Designing a minibinder against a Bacteroidota GIN domain

The site on this target, a putative auto-transporter adhesin head GIN domain-containing protein from Bacteroidota, posed a problem of mixed chemistry. It consisted largely of loops, with glycines and serines set among aliphatic side chains and charges of both signs. A binder had to cover the nonpolar patches while accommodating the polar groups between them.

Target sequence: MQKIKSSLVILALLFVSQITKAQNETKTYDFKNFDKVQIENINGEVEIELGKSYSITVSVKDNAQEQVKITKSEDKLLVKLNSKFETDWKNRKVVKVKIVMPEISKLFNFSNADVSVKSFVGRYFGIENKGNGNISLVGSVVDHIEIKNNGNGNLEAKNIISKKVDISKSGNGDVNIRTDTNFNVEMNGNGDIVNFGKGKAIINKQSGTGKVVYRN

Starting binder, 71 residues: SEYEEALEAFREFSGDFGERLVKNGYITEEDKEEFAEDAEDLFQEIAPNKPPEERRMELFMEFVRKFLAAR

In silico complex, binder last:
């Protein structure tokens, strides 16, 4: 191995001596050509920003990078707890993931991580939230958003205009949207659906104590 | 300068966003130049206040929604 990095390491060590707080190193992954993201059994947060390139960076508390496994199958990126740690609940570390990708069509959060999607514009977006993590979506417009919020985390999507909305929710999480069209709802459980636009809910199924609320 | 670096980073971000608007059919190729000009006006309006990143994103997306509504 060449000594290409020796001067950079010396400079980095001098700068790092001023940092008394533990700084977690990042690990990059070079996966490309995916438009779906699935997150499983991760504690912490995942930030997804739409941009012109692909980038995946991960930091794990105490540099415990072995707790995270990232793979790609066809067009889906899978971010999950390494199965070697599935029964080691007390030692699971906080994970921070940053993903840049040109287009996202589906997000599956099967974890307690909070997920943010930023800079969104697209024709379709399908979201399934099936854990206790919150999902936030900030963007301009989507023609069709399909939301399945089946856990106790909230889904915040009032900061994007959605032209067609289909919502299926169960559990206690709230779903906030902004649509000026009538939108389809199936709901059970105790969480509310809030529309910040002018559209009215078409309630196809309803049980539990949750309500549709209008803030326009 | 710090301002010039921020402006150049913003131009790259907003230019890329305009391209994505064209790709998704929300604006035409002809509209991209106006989008970039109007986005730079937004930057000049908000940059002196140095709002946090989350607020900058909210303001930018609000600008985009208004730009689209005017089309």
């Amino acid at each position: 191995m060449q000594k290409i990095k020796s001067s950079l390491v010396i400079l980095a060590l001098l700068f790092v001596s001023q940092i008394t707080k533990a700084q977690n190193e990042t690990k990059t992954y070079d996966f490309k050509n995916f438009d779906k993201v699935q997150i499983e059994n991760i504690n912490g947060e995942v930030e997804i920003e739409l941009g012109k390139s692909y980038s995946i960076t991960v930091s794990v508390k105490d540099n415990a990078q072995e707790q995270v496994k990232i793979t790609k199958s066809e067009d889906k990126l899978l971010v999950k707890l390494n199965s070697k740690f599935e029964t080691d609940w007390k030692n699971r570390k906080v994970v921070k993931v940053k993903i840049v990708m040109p287009e996202i069509s589906k997000l599956f959060n099967f974890s307690n991580a909070d997920v943010s999607v930023k800079s969104f514009v697209g024709r379709y977006f399908g979201i399934e939230n099936k854990g206790n993590g919150n999902i936030s979506l900030v963007g301009s417009v989507v023609d069709h958003i399909e939301i399945k919020n089946n856990g106790n985390g909230n889904l915040e999507a009032k900061n994007i205009i959605s032209k067609k909305v289909d919502i299926s929710k169960s559990g206690n999480g709230d779903v906030n949207i902004r649509t000026d069209t009538n939108f389809n709802v199936e709901m059970n459980g105790n969480g509310d659906i809030v529309n910040f636009g002018k559209g009215k809910a078409i309630i196809n199924k309803q049980s539990g104590t949750g309500k549709v609320v209008y803030r326009n | 300068s710090e301002y010039e670096e921020a402006l150049e980073a913003f131009r790259e971000f907003s230019g890329d966003f305009g391209e994505r608007l064209v790709k998704n059919g929300y604006i035409t190729e002809e509209d991209k130049e106006e989008f970039a000009e109007d986005a730079e006006d937004l930057f000049q309006e908000i940059a002196p206040n140095k709002p946090p990143e989350e607020r900058r994103m909210e303001l930018f997306m609000e600008f985009v929604r208004k730009f689209l509504a005017a089309r």

All structures and outcomes here were computed, and none was confirmed by experiment. The starting binder met the target through helix 1, the loop after it and helix 3. Each trial was made from and compared with the best design so far, called the reference.

Trial 1 altered the binder by F17L, and its predicted grip on the target loosened. In helix 1, Phe17 had rested against the target's Ser119, Val121 and Ser140, whereas leucine only grazed the latter two. The binder shifted, and its Asp16 gained a salt bridge to the target's Lys52 while its Met61 left the target's Gly139. Leucine probably gave up the ring's coverage without offering anything to this partly polar patch.

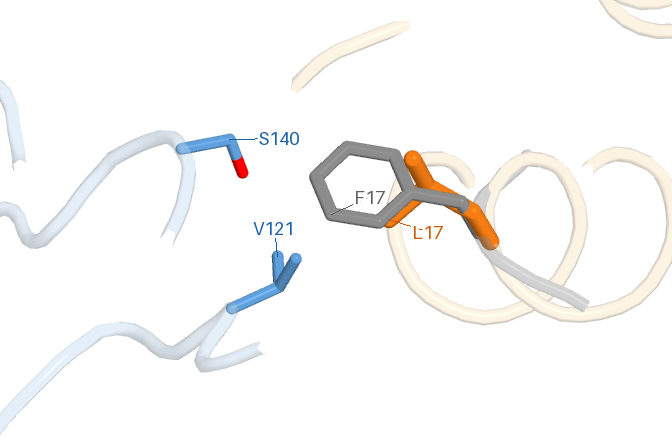
F17L beside the target's Val121 and Ser140, with the old side chain gray, the new one orange and target residues blue. Dashes in these pictures mark polar contacts in a single prediction; a bond that most other predictions lack is treated as absent in the text.

In trial 2, D16E was expected to weaken the complex greatly. Asp16, in helix 1, had lain against the target's Lys52, but the glutamate variant could not be placed on the target with confidence. The charge was unchanged, so side-chain length may have mattered, though no reliable structure could show how.

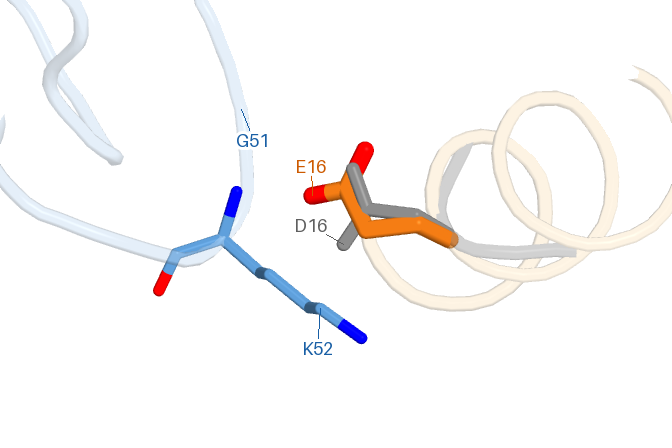
D16E laid onto the earlier pose, near the target's Gly51 and Lys52.

With F17Q applied in trial 3, predicted binding was enhanced. The ring's contacts gave way to a hydrogen bond from Gln17 to the backbone of the target's Ser119. As the binder moved, its Phe13 settled against that serine and its Tyr26 lost contact with the target's Arg123. Set beside the leucine result, this suggested that an amide able to pair with backbone suited the position better than either hydrophobic side chain. F17Q entered the reference.

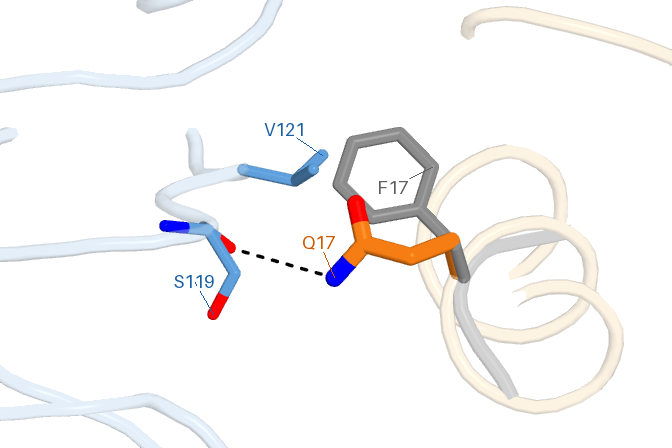
F17Q with the target's Ser119 and Val121.

Trial 4 introduced E5L, which seemed to leave predicted affinity lower. Neither side chain at this helix 1 position made lasting contact with the target, yet the pose changed. The binder's Gln17 gained a hydrogen bond to the target's Ser140 and its Met61 found new packing, while its Phe13 and Met61 left the target's Ser119 and its Asp16 left Lys52. Why a mutation outside the interface had this effect was unclear.

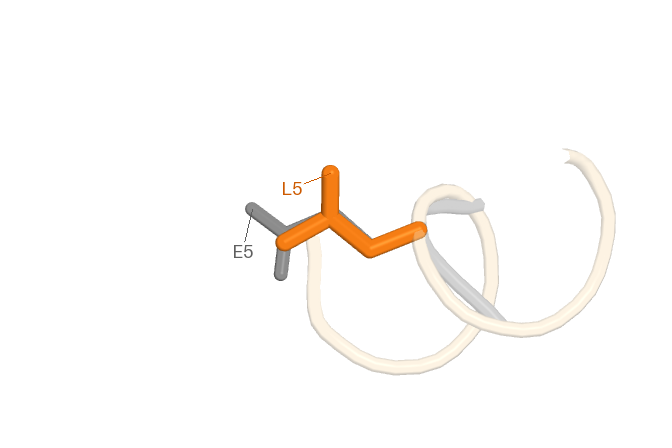
E5L, with no target residue close enough to draw.

K23V, in trial 5, appeared to impair modelled binding. Lys23 in helix 1 had formed a salt bridge with the target's Glu103, which a short, uncharged valine could not replace. The binder also shifted, and its Arg65 lost its hydrogen bonds to the backbone of the target's Gly139 and Asn159. The position seemed to need a positive charge with enough reach.

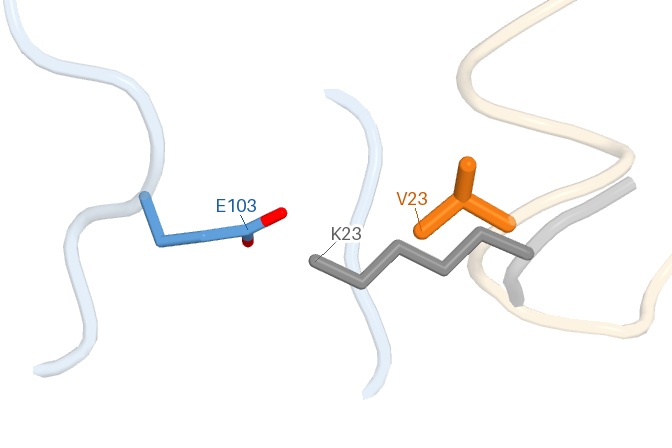
K23V with the target's Glu103.

The L21R variant of trial 6 was predicted to reduce affinity sharply. Leu21, in helix 1, had only skirted the target's Val121, Ser140 and Val141, and with arginine no trustworthy pose emerged. A large charged group may have fitted poorly beside the valines, or disturbed the binder's own packing.

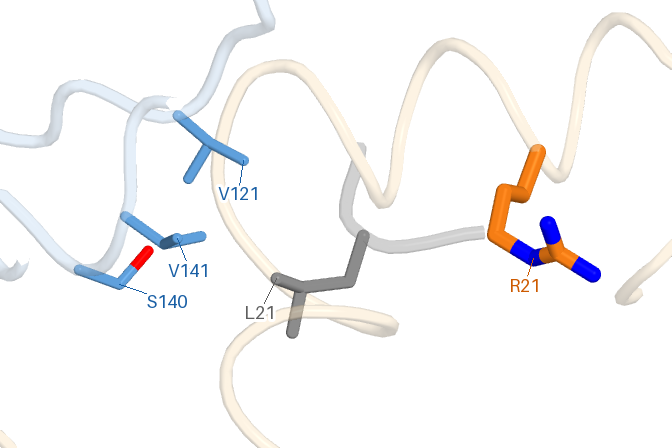
L21R laid onto the earlier pose, near the target's Val121, Ser140 and Val141.

Trial 7 combined K23R, D31E and E54D, and the predicted grip tightened. The binder's Arg23 kept the salt bridge to the target's Glu103, while position 31 in helix 2 stayed out of the interface. In helix 3, Asp54 formed a salt bridge with the target's Lys118 that Glu54 had not, although the binder's Glu53 now approached the like-charged Glu49 of the target. The new ion pair was a plausible contributor, but no mutation was tested alone. All three were carried forward.

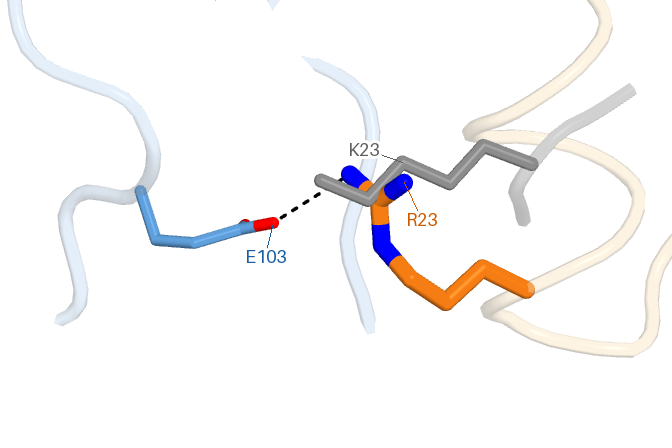
K23R with the target's Glu103.

In trial 8, L68F was expected to weaken the complex. Leu68 in helix 3 had sat against the target's Val141, and phenylalanine met the target's Lys163 instead. The binder moved, its Phe13 and Met57 leaving the target's Ser119 and its Arg65 leaving Ile160. The ring was probably too bulky to sit where leucine had.

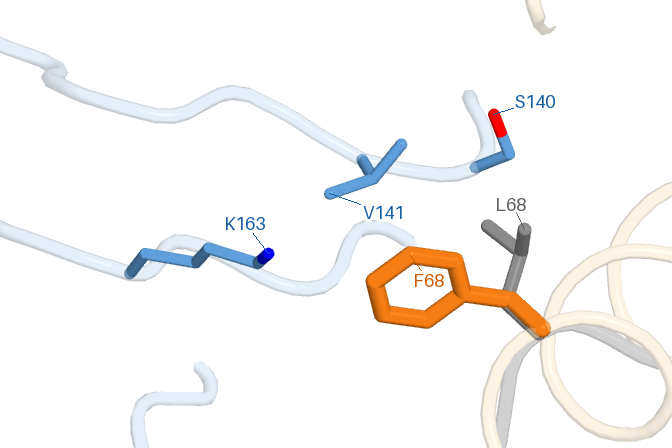
L68F with the target's Ser140, Val141 and Lys163.

With R65L applied in trial 9, predicted binding was much reduced. From helix 3, Arg65 had hydrogen-bonded to the backbone of the target's Gly139 and Asn159 and lain along Ser140, Asn159, Ile160 and Ile161. Leucine retained only the Ile161 contact. The pose shifted, and new packing on the target's Val121 came with losses at its Ser119 and Arg123. Arginine apparently served twice over, its long chain providing packing and its guanidinium group donating hydrogen bonds to backbone.

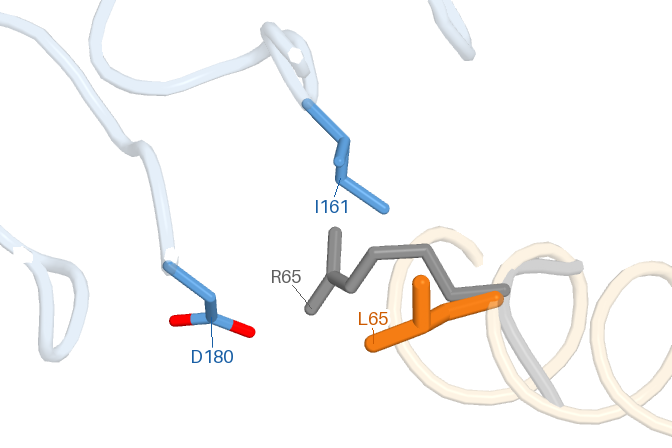
R65L with the target's Ile161 and Asp180.

Trial 10 brought E12S, F13H and N24T into helix 1, leaving predicted affinity far lower. Position 12 remained out of contact. His13 only brushed the target's Glu49 and Ser119, where Phe13 had rested on the serine. Thr24 kept a backbone hydrogen bond to the target's Arg123 but lost the packing of Asn24 against Gly122 and Arg123. The shifted binder gained a salt bridge from its Glu19 to the target's Lys52 but lost those from its Arg20 and Asp54 to the target's Glu103 and Lys118. The cost could not be assigned to one mutation.

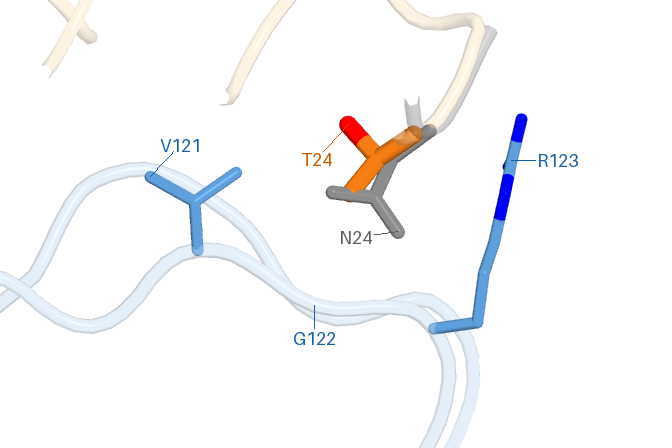
N24T with the target's Val121, Gly122 and Arg123.

F13L, in trial 11, appeared to impair modelled binding severely. Leucine scarcely reached the target's Ser119, and the binder's Met57 lost its contact there too, although the overall pose held. Together with the histidine variant, this suggested that a broad nonpolar ring was needed to cover the serine.

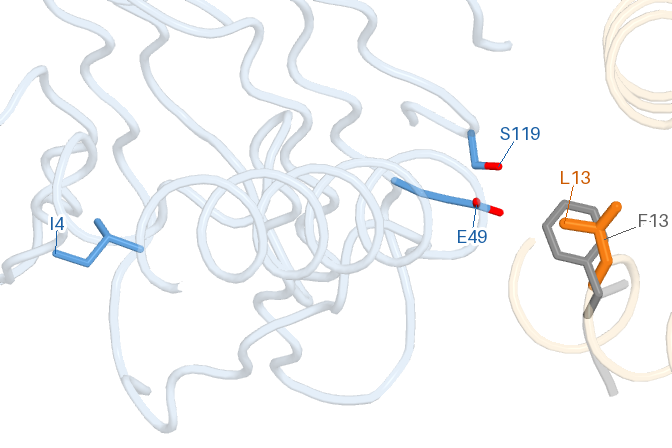
F13L with the target's Ile4, Glu49 and Ser119.

The variant of trial 12, carrying E5N, E12K and L21R, was predicted to lose much of its affinity. The binder's Glu5 and Glu12 had made no lasting target contact, and its Leu21 only a glancing one. No reliable complex was obtained. L21R had done the same alone and may have sufficed here, so little could be learned about the other two mutations.

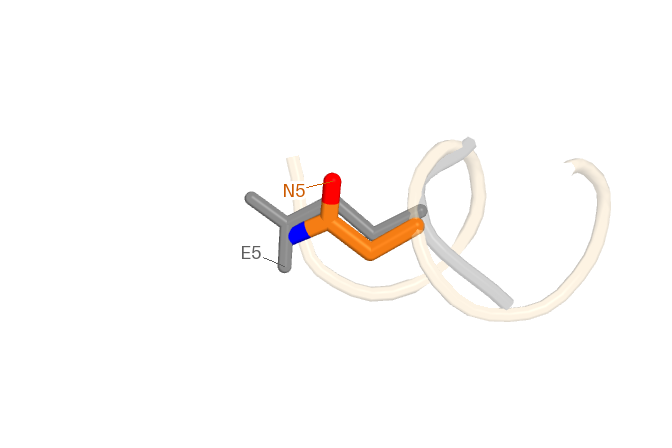
E5N laid onto the earlier pose, with no target residue close enough to draw.

Trial 13 altered the binder by D16S, and its predicted grip loosened greatly. Serine gave up the contact with the target's Lys52 and only grazed Leu50. In the shifted pose, the binder's Asn24 no longer lay against the target's Arg123, and its Tyr26 lost a hydrogen bond to the backbone of the target's Asp143. Since glutamate had also fared poorly, both the length and the charge of aspartate seemed to matter.

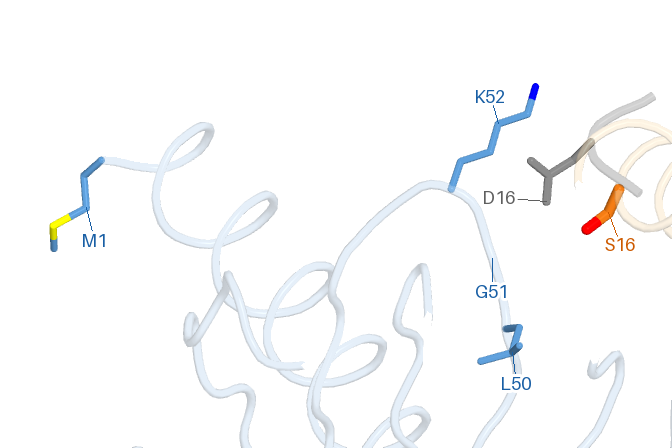
D16S with the target's Leu50, Gly51 and Lys52.

In trial 14, E8Y, E12R and L68D together were expected to weaken the complex greatly. The binder's Glu8 and Glu12 had been outside the interface, while its Leu68 had covered the target's Val141. The variant had no dependable pose. Placing a carboxylate against valine was a plausible cause, but the other mutations could not be excluded.

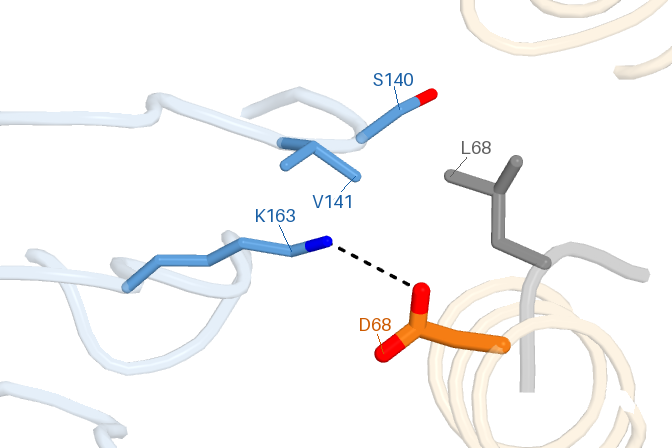
L68D with the target's Ser140, Val141 and Lys163.

With N24Q, Y26F and E53P applied in trial 15, predicted binding fell steeply. The binder's Gln24 gained a hydrogen bond to the target's Glu103. In the loop, Phe26 still lay against the target's Val121, Val141 and Asp143 but lacked the tyrosine's hydrogen bonds to Gly122 and Asp143. Pro53 lost both a salt bridge to the target's Lys118 and the unfavorable proximity to its Glu47 and Glu49. The binder shifted, bringing its Arg56 against the target's Val9 and Leu13. Proline may have distorted helix 3, but the mutations were confounded.

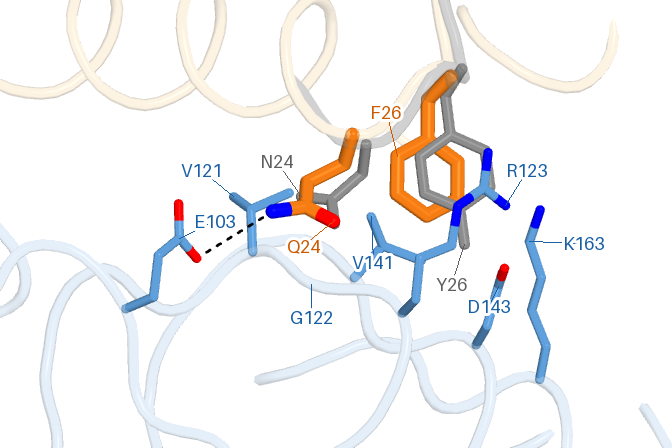
Y26F and N24Q with the target's Glu103, Val121, Gly122, Arg123, Val141 and Asp143.

Trial 16 tested Y26F alone, and predicted affinity stayed about where it was. The hydrogen bonds disappeared and the binder's Arg20 slipped off the target's Leu50, but the ring still covered the target's Val121, Gly122, Val141 and Asp143. Packing therefore seemed to matter more than the hydroxyl, and the previous trial's loss probably involved N24Q, E53P or the combination. The reference kept Tyr26.

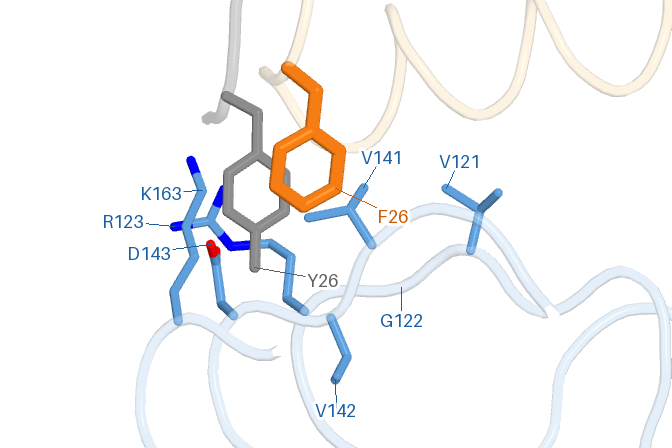
Y26F with the target's Val121, Gly122, Val141 and Asp143.

E8R, F10Y and E53D, in trial 17, appeared to have little net effect on modelled binding. The binder's positions 8 and 10 stayed clear of the target. Asp53 withdrew from the target's Lys118 and its nearby glutamates alike, so lost attraction and relieved repulsion may have cancelled. The pose shifted, and the binder's Met61 left the target's Ser140. These mutations were not retained.

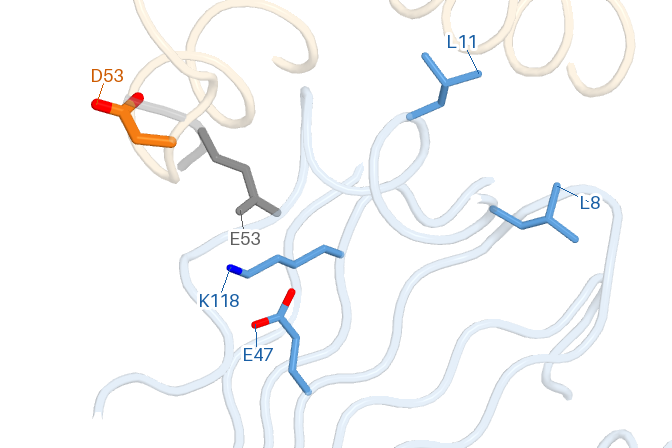
E53D with the target's Leu8, Leu11, Glu47 and Lys118.

The A36L variant of trial 18 was predicted to enhance affinity. Neither alanine nor leucine at this helix 2 position made lasting contact with the target, and the only interface change was that the binder's Met61 left the target's Ser140. The contacts did not explain the gain, though leucine may have improved packing within the binder. A36L was carried forward.

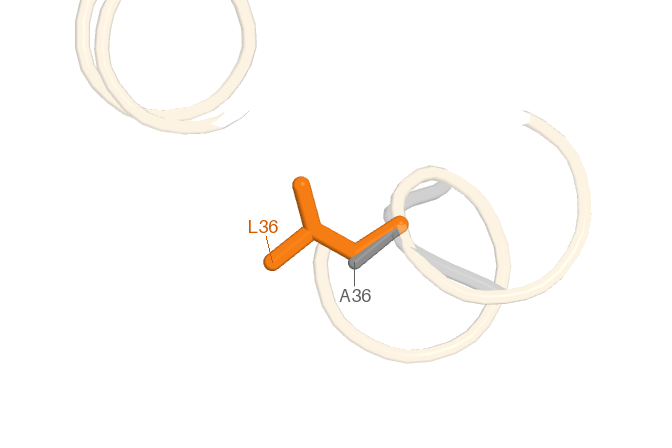
A36L, with no target residue close enough to draw.

The best design overall carried F17Q, K23R, D31E, A36L and E54D. It was predicted to bind far better than the starting binder, and its interface was modelled with confidence.

Final sequence: SEYEEALEAFREFSGDQGERLVRNGYITEEEKEEFLEDAEDLFQEIAPNKPPEDRRMELFMEFVRKFLAAR

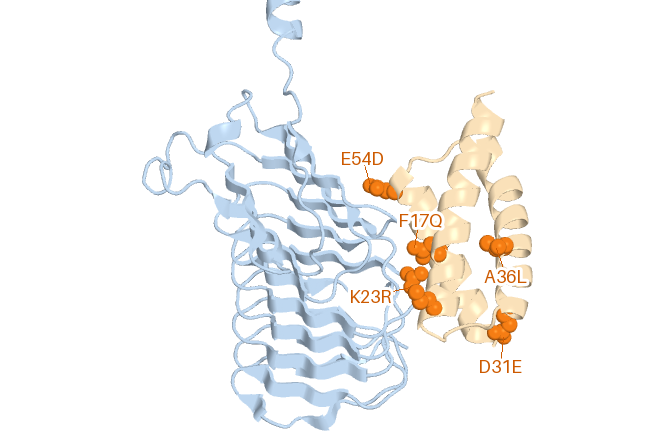
The final complex, with the target pale blue, the binder pale orange and side chains that differ from the start shown as orange spheres.

The predictions favored a binder that paired with the target's backbone and packed closely around those polar contacts. Gln17 supplied an amide for the backbone of the target's Ser119, with Phe13 covering that serine, and Arg65 reached the backbone of the target's Gly139 and Asn159. The binder's position 16 preferred aspartate beside the target's Lys52, and position 23 a long positive side chain facing the target's Glu103. An aromatic ring at 26, with or without a hydroxyl, and leucine at 68 suited the target's valines. The binder's Arg20 and Asp54 formed salt bridges with the target's Glu103 and Lys118, and its Met57, Met61 and Val64 added packing, though their individual worth went untested.

The predictions disfavored leucine at binder positions 13, 17 and 65, glutamate or serine at 16, arginine at 21, valine at 23 and phenylalanine at 68. Positions outside the interface also counted, with leucine favored at 36 and disfavored at 5.